# Side-chain swaps in a minibinder for 5-formyltetrahydrofolate cyclo-ligase

The target is 5-formyltetrahydrofolate cyclo-ligase from Kickxellaceae.

Target sequence: MSLLSNAKQQLRKVLRPQLLQIPASELQAESRLIHKHVLAHSTFQQAQHVSIYLSMGAGEVQTYELVDAALAAGKHVYVPRCRGSVMDMVRVPDRAAVASLSRNAWGIPEPGAEEPAADPRLLDFVVVPGLAFDITGNRCGHGRGYYDRYLSQLSSSATTCALCLSKQLLNSVPVGDLDIKPRLLVTPKGIVYQNSEN

Starting binder: SPGDTPEIRAEKEKILKKILKIMEKLVDEELAKLERIKELTEEKAASGDGKKKEELQKEIDKLRAEVQVIIRILIAKIAEIDALS

Structure prediction before any mutation:
């Protein structure tokens, strides 16, 4: 196992137990502050096609209220579907459609195999999960690489926006050449990193 | 790392093993304290006695502070592993 792989594995081992113990009230309060900053950002306001992951019940930024806000704003909302090593995005027209989805092994609603995948070039704004982030915008994922591979397929004009709890923000995160840096990093205190390249 | 000799790679591996051994002990301490916090939280929720709740909360707060110290040390050790690259 490489030194980079070891560092990432240790970071996941150290942080996951603490993140899972964040009290539900604290988790919800931080998630709402993050949503406020996302909703206020011009690239979200201008986006018409938005990908938003569906959060687990603990240990990460909660996203269902952000899905609600995007739908209420008239945006087309897409949610992830995973099969083996491949992830794609599937449109959901409303929260009733989300509620009707079968749950995967982790208890997360996931679109069925029969649903058409969205063209990645269509997406304007992609909400990105992760385990940990640093103040220069680096991201350590949960270890499956779905987003690192998926983000490479986006239009160069798409905004990638990582959501980061206070406990997920570190001074430095181990990354290598295959790790893709999101363009925005949003914490409860605001946007702490923004890639100025267009 | 590109340019490392076999001797340098062997030395880095020895350093890595030492760091991982230290980290293993600290992770065990982190997890034990997190389990204790969970137990105290359940005890607090079950209590009807305001003074008992206050005492349990003080112990929970102390353990949370200790966990944060351990995590800061562990994050520094992860940075040491990354620097070996």
């Amino acid at each position: 196992m490489s030194l980079l792989s070891n560092a990432k594995q240790q970071l996941r081992k150290v942080l996951r137990p603490q993140l899972l113990q964040i009290p539900a009230s604290e988790l919800q309060a931080e998630s709402r502050l993050i949503h406020k900053h996302v909703l206020a950002h011009s690239t979200f306001q201008q986006a018409q096609h938005v990908s938003i992951y569906l959060s687990m019940g603990a240990g990460e930024v909660q996203t269902y209220e952000l899905v609600d806000a995007a739908l209420a704003a008239g945006k087309h909302v897409y949610v992830p579907r995973c099969r083996g090593s491949v992830m794609d995005m599937v449109r959901v027209p409303d929260r009733a459609a989300v509620a009707s989805l079968s749950r995967n092994a982790w208890g997360i609603p996931e679109p069925g195999a029969e649903e058409p995948a969205a063209d990645p070039r269509l997406l304007d704004f992609v909400v990105v999960p992760g385990l940990a982030f640093d103040i220069t915008g680096n991201r350590c994922g949960h270890g499956r690489g779905y987003y690192d591979r998926y983000l490479s397929q986006l239009s160069s004009s798409a905004t990638t926006c990582a959501l980061c709890l206070s406990k997920q923000l570190l001074n430095s995160v181990p990354v290598g050449d295959l790790d893709i840096k999101p363009r925005l990093l949003v914490t409860p205190k605001g946007i702490v990193y923004q890639n100025s390249e267009n | 790392s590109p340019g490392d000799t076999p001797e340098i790679r062997a030395e880095k591996e020895k350093i890595l093993k030492k760091i991982l051994k230290i980290m293993e002990k600290l992770v065990d301490e982190e997890l034990a304290k997190l389990e204790r916090i969970k137990e105290l939280t359940e005890e607090k929720a079950a209590s009807g006695d305001g003074k008992k709740k206050e005492e349990l909360q003080k112990e929970i707060d102390k353990l949370r502070a200790e966990v944060q110290v351990i995590i800061r040390i562990l994050i520094a050790k992860i940075a040491e592993i990354d620097a070996l690259s």

All structures and binding effects here are computed, and would need experiments to confirm them.

## Gln68Met/Ile81Arg

The starting binder is our first baseline. On its second helix, Gln68 hydrogen-bonds to target Gln18, and Ile81 rests against target Ala7. Does the Gln68Met/Ile81Arg variant bind more tightly?

Result: No; predicted binding is far weaker, with no reliable pose. Methionine probably forfeits the hydrogen bond, while arginine brings charge to a nonpolar contact.

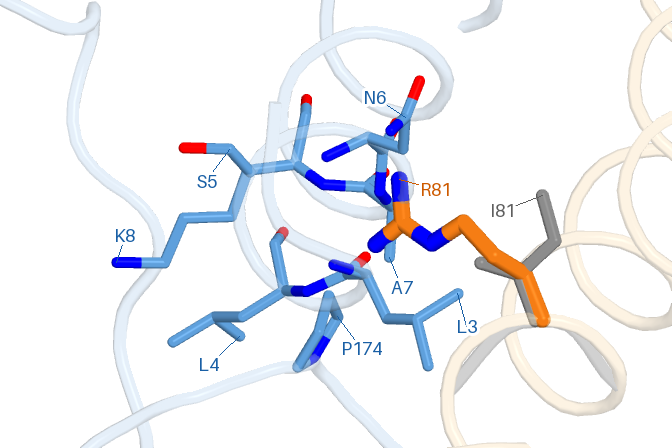
Ile81Arg overlaid on the baseline pose near target Ala7, with the old side chain gray, the new one orange and target residues blue. Dashes in these pictures mark polar contacts in a single prediction; a bond that most other predictions lack is treated as absent in the text.

## Val27Asp/Ile78Met

Val27, on the binder's first helix, meets target Lys13; Ile78, on the second, covers target Ala7, Gln10 and Leu11. Were the binder to carry Val27Asp/Ile78Met, how would it fare?

Result: Likely far worse than the baseline, and its placement is uncertain. Aspartate could pair with lysine, but burying its charge may cost more, and flexible methionine may fit less snugly than isoleucine.

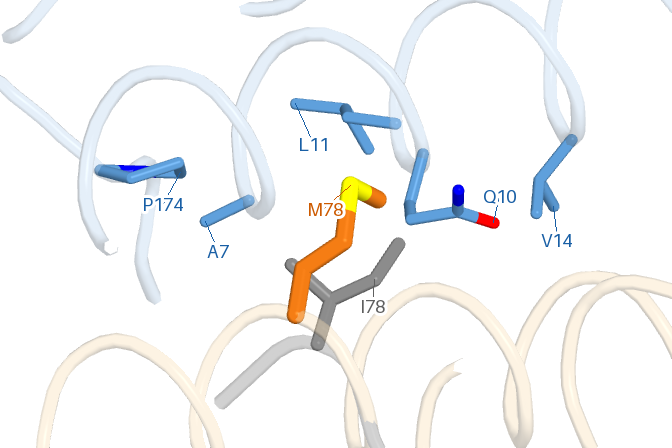
Ile78Met overlaid on the baseline pose near target Ala7, Gln10 and Leu11.

## Leu20Arg/Ile81Val

The binder's first-helix Leu20 lies against target Gln10, and its Ile81 against target Ala7. Is Leu20Arg/Ile81Val a gain or a loss?

Result: A large predicted loss, without a dependable pose. Adding charge at one contact and shortening the other plausibly erodes the packing of both helices.

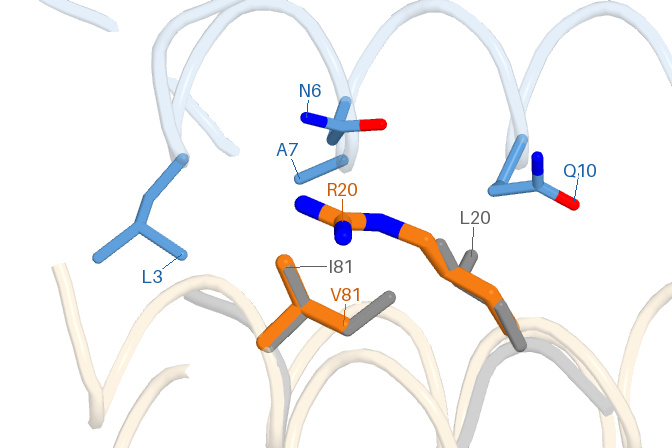
Leu20Arg and Ile81Val superimposed on the baseline pose beside target Ala7 and Gln10.

## Met23Gln/Val27Trp/Leu84Tyr

Binder Met23 and Val27 touch target Gln10 and Lys13 respectively, while Leu84, ending the second helix, meets target Leu3. What's the verdict on Met23Gln/Val27Trp/Leu84Tyr?

Result: Unfavorable, with much weaker modelled binding and no clear placement. The aromatic rings may crowd the interface, though glutamine's polarity could also contribute.

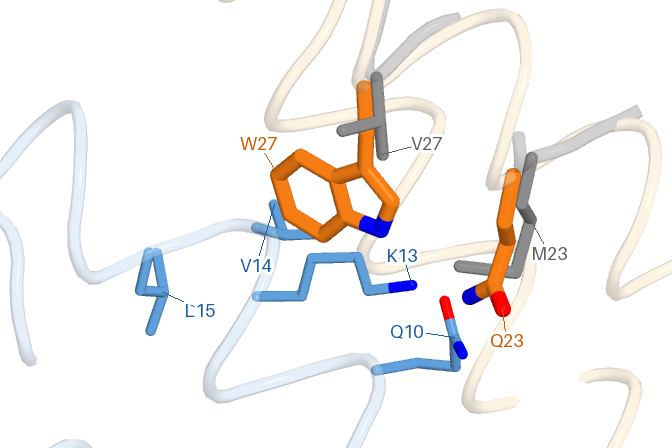
Met23Gln and Val27Trp overlaid on the baseline pose near target Gln10 and Lys13.

## Glu30Phe/Lys38Val/Arg64Met

These charged binder residues only graze the target: Glu30 at Val14, Pro17 and Gln18, Lys38 at Gln21, and Arg64 at Pro23. Could Glu30Phe/Lys38Val/Arg64Met cost the binder some grip?

Result: Yes, the predicted grip loosens sharply, leaving no trustworthy pose. Such faint original contacts do not explain the loss.

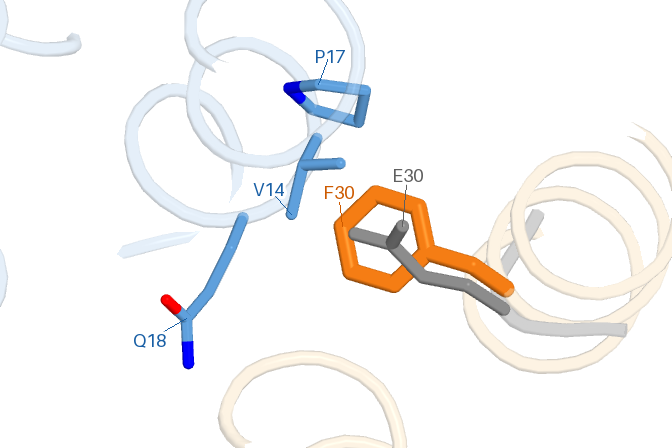
Glu30Phe set on the baseline pose beside target Val14, Pro17 and Gln18.

## Glu35Tyr/Leu74Phe/Ile78Asn

Binder Glu35 brushes target Gln21. On the second helix, Leu74 meets target Val14, and Ile78 spans target Ala7, Gln10 and Leu11. Any benefit from Glu35Tyr/Leu74Phe/Ile78Asn?

Result: None; it is a major predicted liability, with the pose unresolved. Polar asparagine likely suits this largely nonpolar patch poorly, and phenylalanine may be too bulky.

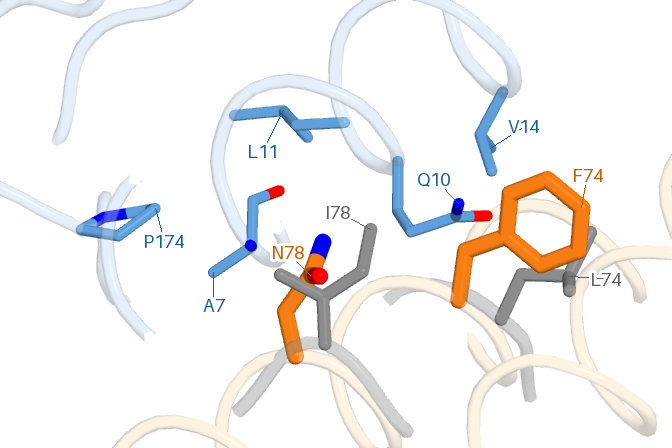
Leu74Phe and Ile78Asn overlaid on the baseline pose near target Ala7, Leu11 and Val14.

## Gln68Asp/Ser85Asn

Binder Gln68 hydrogen-bonds to target Gln18, while the terminal Ser85 skims target Leu3 and Leu4. Does Gln68Asp/Ser85Asn bind more tightly than the baseline?

Result: Yes, it is predicted to bind more tightly, and both swaps enter the baseline. Asp68 keeps the hydrogen bond and adds a salt bridge to target Lys167, while Asn85 settles against target Leu3. The charge pairing is an appealing explanation, though neither swap is tested alone.

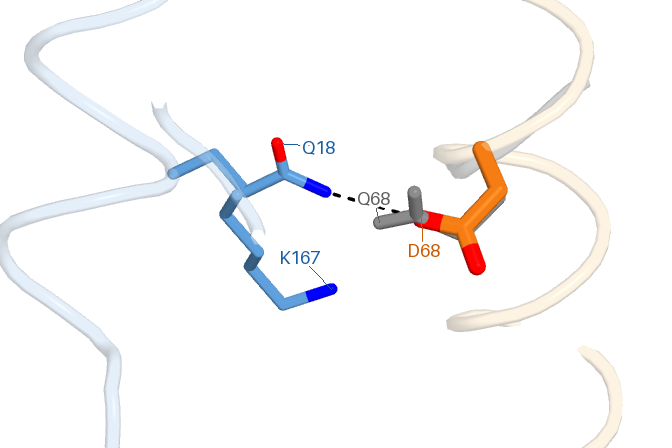
Gln68Asp with target Gln18 and Lys167.

## Leu34Met/Glu35Asp/Ile75Thr

Leu34, on the binder's first helix, contacts target Pro17 and Gln21, with a backbone hydrogen bond to the latter. Binder Glu35 grazes that glutamine, and second-helix Ile75 meets target Leu170. How would Leu34Met/Glu35Asp/Ile75Thr fare?

Result: Far worse than the baseline, by prediction. Met34 keeps the hydrogen bond but trades target Pro17 for Gln18, Asp35 loses steady contact, and Thr75 scarcely reaches target Leu170 and Ser172. The binder shifts, rearranging its first-helix contacts. Lost nonpolar packing at position 75 may contribute.

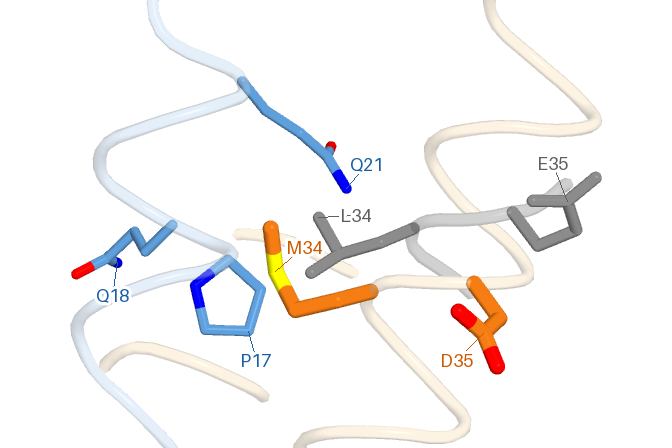
Leu34Met and Glu35Asp with target Pro17, Gln18 and Gln21.

## Leu31Ser/Ile78Met/Ile81Asp

Binder Leu31 leans on target Pro17, Ile78 on target Ala7, Gln10, Leu11 and Pro174, and Ile81 on target Ala7. Would you call Leu31Ser/Ile78Met/Ile81Asp a gain or a loss?

Result: A heavy computed loss, with no settled pose. Serine and aspartate probably strip away useful hydrophobic surface.

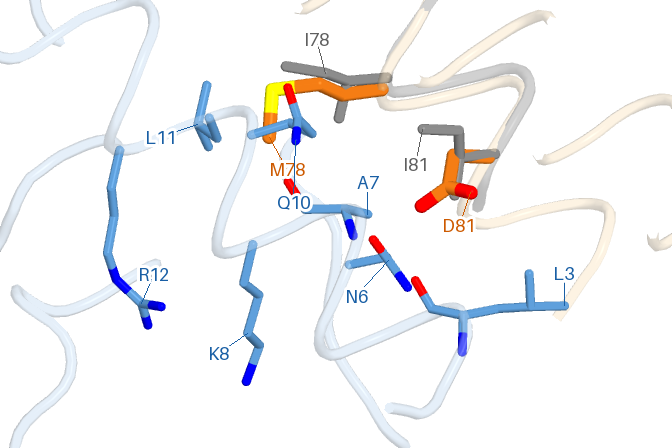
Ile78Met and Ile81Asp superimposed on the baseline pose near target Ala7 and Leu11.

## Leu34Met/Ile71Trp/Leu84His

Binder Leu34 contacts target Pro17 and Gln21, second-helix Ile71 sits against target Val14 and Gln18, and Leu84 meets target Leu3. What's the verdict on Leu34Met/Ile71Trp/Leu84His?

Result: Unfavorable, with far weaker predicted binding and an uncertain pose. Tryptophan may not fit the space isoleucine fills, although the other swaps could share the blame.

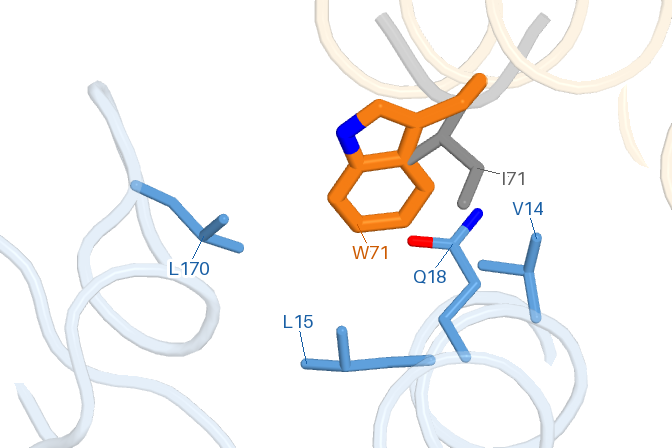
Ile71Trp with target Val14, Leu15, Gln18 and Leu170.

## Glu30Trp/Ile78Leu/Asp82Val

Binder Glu30 skims target Val14, Pro17 and Gln18. Binder Ile78 and Asp82 both touch target Pro174, with Ile78 also covering target Ala7, Gln10 and Leu11. Could Glu30Trp/Ile78Leu/Asp82Val weaken the grip?

Result: Yes, the modelled grip loosens greatly, and no convincing pose emerges. Possible causes include bulk at position 30, altered branching at 78 and lost charge at 82.

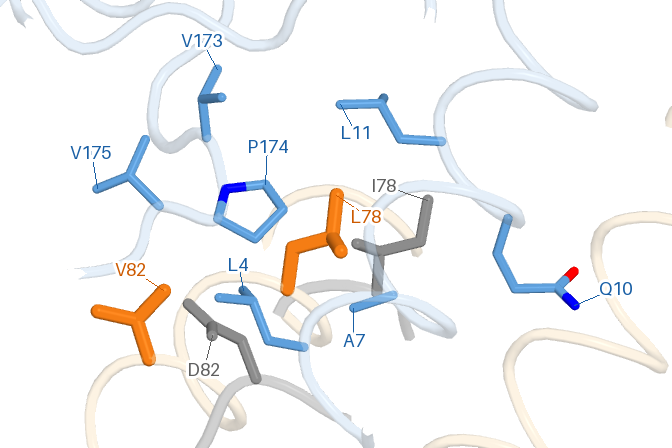
Ile78Leu and Asp82Val with target Ala7, Leu11 and Pro174.

## Arg64Ser/Asn85Ser

Arg64, on the binder's second helix, brushes target Pro23, and the terminal Asn85 rests on target Leu3. Any benefit from Arg64Ser/Asn85Ser?

Result: None; it is a severe predicted liability, with no reliable placement. The contacts offer little explanation, though serine at 64 might destabilize the helix.

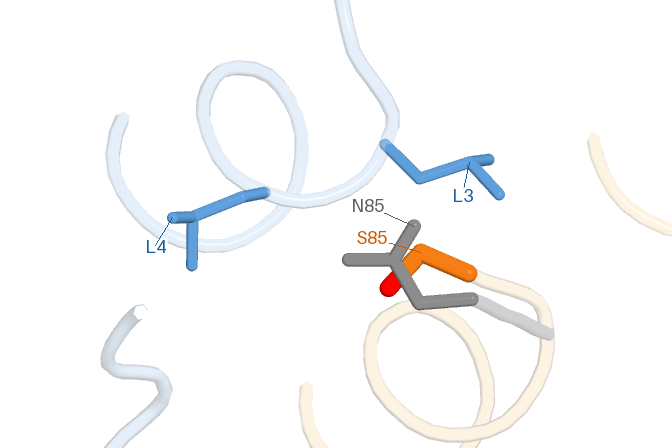
Asn85Ser overlaid on the baseline pose near target Leu3 and Leu4.

## Lys38Asn/Asn85Phe

The binder's first-helix Lys38 lightly touches target Gln21, while its Asn85 meets target Leu3. Does Lys38Asn/Asn85Phe bind more tightly?

Result: No; computed binding is far weaker and the pose doubtful. Asparagine is a poor helix former and phenylalanine may crowd the terminus, but the contacts leave the cause open.

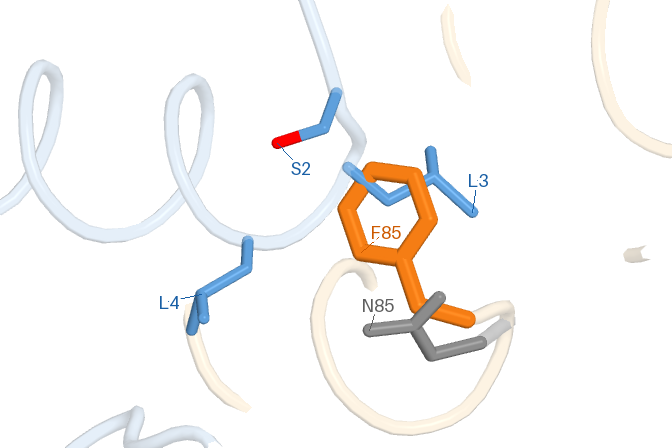
Asn85Phe set on the baseline pose beside target Ser2, Leu3 and Leu4.

## Leu16Gln/Glu30Ala/Asn85Ser

The binder's first-helix Leu16 and terminal Asn85 both touch target Leu3, while Glu30 grazes target Val14, Pro17 and Gln18. Were the binder to carry Leu16Gln/Glu30Ala/Asn85Ser, how would it fare?

Result: It is expected to fare better, and becomes the baseline. Gln16 still meets target Leu3, Ala30 nestles against target Val14, and Ser85 has no lasting contact. The pose shifts: binder Glu13 and Lys17 reach target Leu3, and Leu20 moves from target Gln10 to Asn6. Binder Met23 and Leu31 lose their packing with target Gln10 and Pro17 respectively.

Small, helix-favoring alanine may allow closer seating, but no swap is isolated. Since Asn85Ser is tolerated here, Arg64Ser becomes the likelier culprit in their earlier pairing.

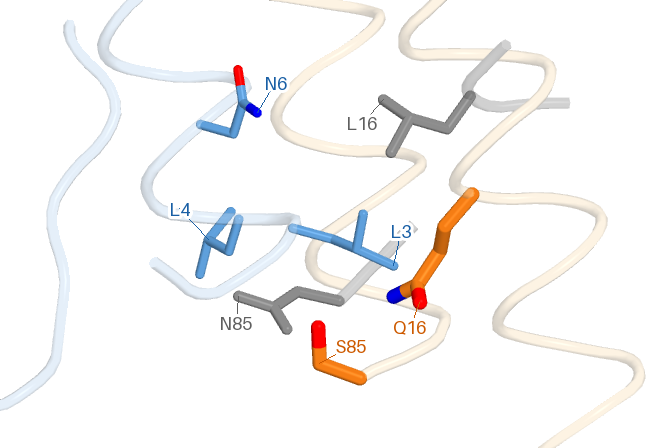
Leu16Gln and Asn85Ser with target Leu3, Leu4 and Asn6.

## Gln16Trp/Ala30Ile/Leu31Ala

Binder Gln16 touches target Leu3, Ala30 meets target Val14, and Leu31 now only skims target Lys13, Val14 and Pro17. Is Gln16Trp/Ala30Ile/Leu31Ala a gain or a loss?

Result: A large predicted loss. Trp16 and Ile30 keep the same partners, while Ala31 has no steady one. Binder Glu13, Lys17 and Leu20 lose their newly gained contacts, although Met23 regains target Gln10 and Ile81 reaches target Leu3. The larger side chains may hinder the first helix's close fit.

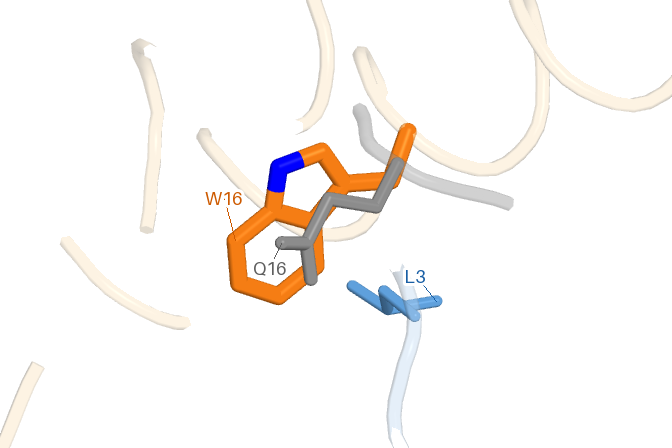
Gln16Trp with target Leu3.

## Ala46Lys/Ile71Val

The binder's first-helix Ala46 makes no consistent target contact, while Ile71 now lies against target Val14 and Leu15. What's the verdict on Ala46Lys/Ile71Val?

Result: Neutral. Predicted binding is essentially unchanged, so the baseline stays. Lys46 remains unengaged, and Val71 keeps target Leu15 but loses Val14. A smaller branched side chain apparently suffices here.

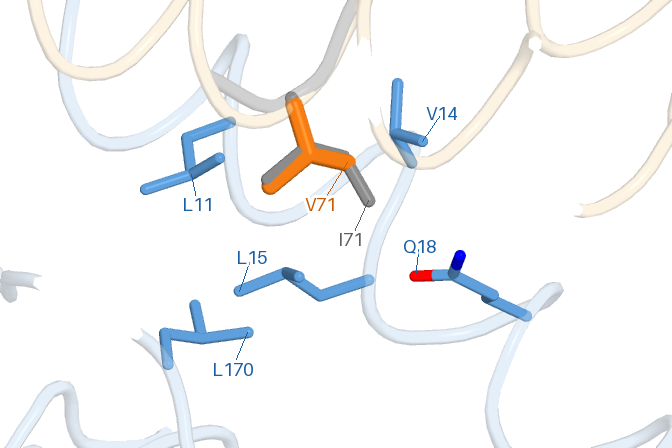
Ile71Val with target Val14, Leu15 and their neighbors.

## What the target wants

The best design carries Leu16Gln/Glu30Ala/Gln68Asp. It is predicted to bind far better than the start, with a confidently modelled interface.

Final binder: SPGDTPEIRAEKEKIQKKILKIMEKLVDEALAKLERIKELTEEKAASGDGKKKEELQKEIDKLRAEVDVIIRILIAKIAEIDALS

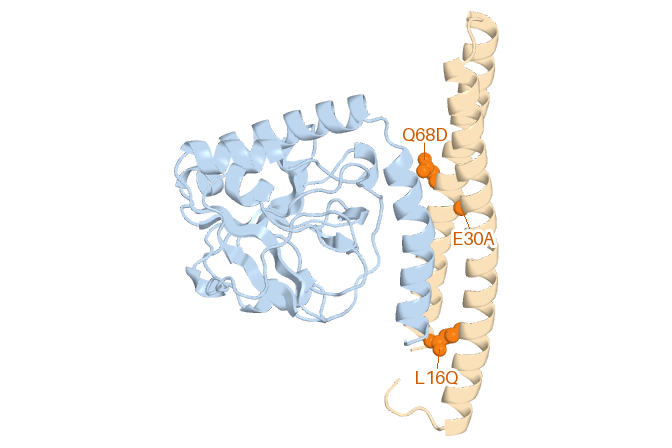
The final complex, with the target pale blue, the binder pale orange and side chains that differ from the start as orange spheres.

The predictions favor aliphatic side chains along the target's N-terminal helix. On the binder's second helix, Ile71, Leu74, Ile75, Ile78 and Ile81 cover a strip including target Leu4, Ala7, Leu11, Val14, Leu15 and nearby Pro174. Position 71 tolerates valine, whereas every variant replacing Ile78 or Ile81 fares far worse, always alongside other swaps.

On the first helix, the models favor nonpolar Leu20, Met23, Val27 and Leu34, a small alanine at 30 against target Val14, and Glu13, Gln16 and Lys17 around target Leu3. At binder position 68, they favor aspartate, which engages both target Gln18 and Lys167.

The predictions argue against adding aromatic bulk to this face or putting polar groups into its hydrophobic strip. Even lightly engaged binder residues such as Lys38 and Arg64 seem best retained, though combined swaps leave their individual roles uncertain.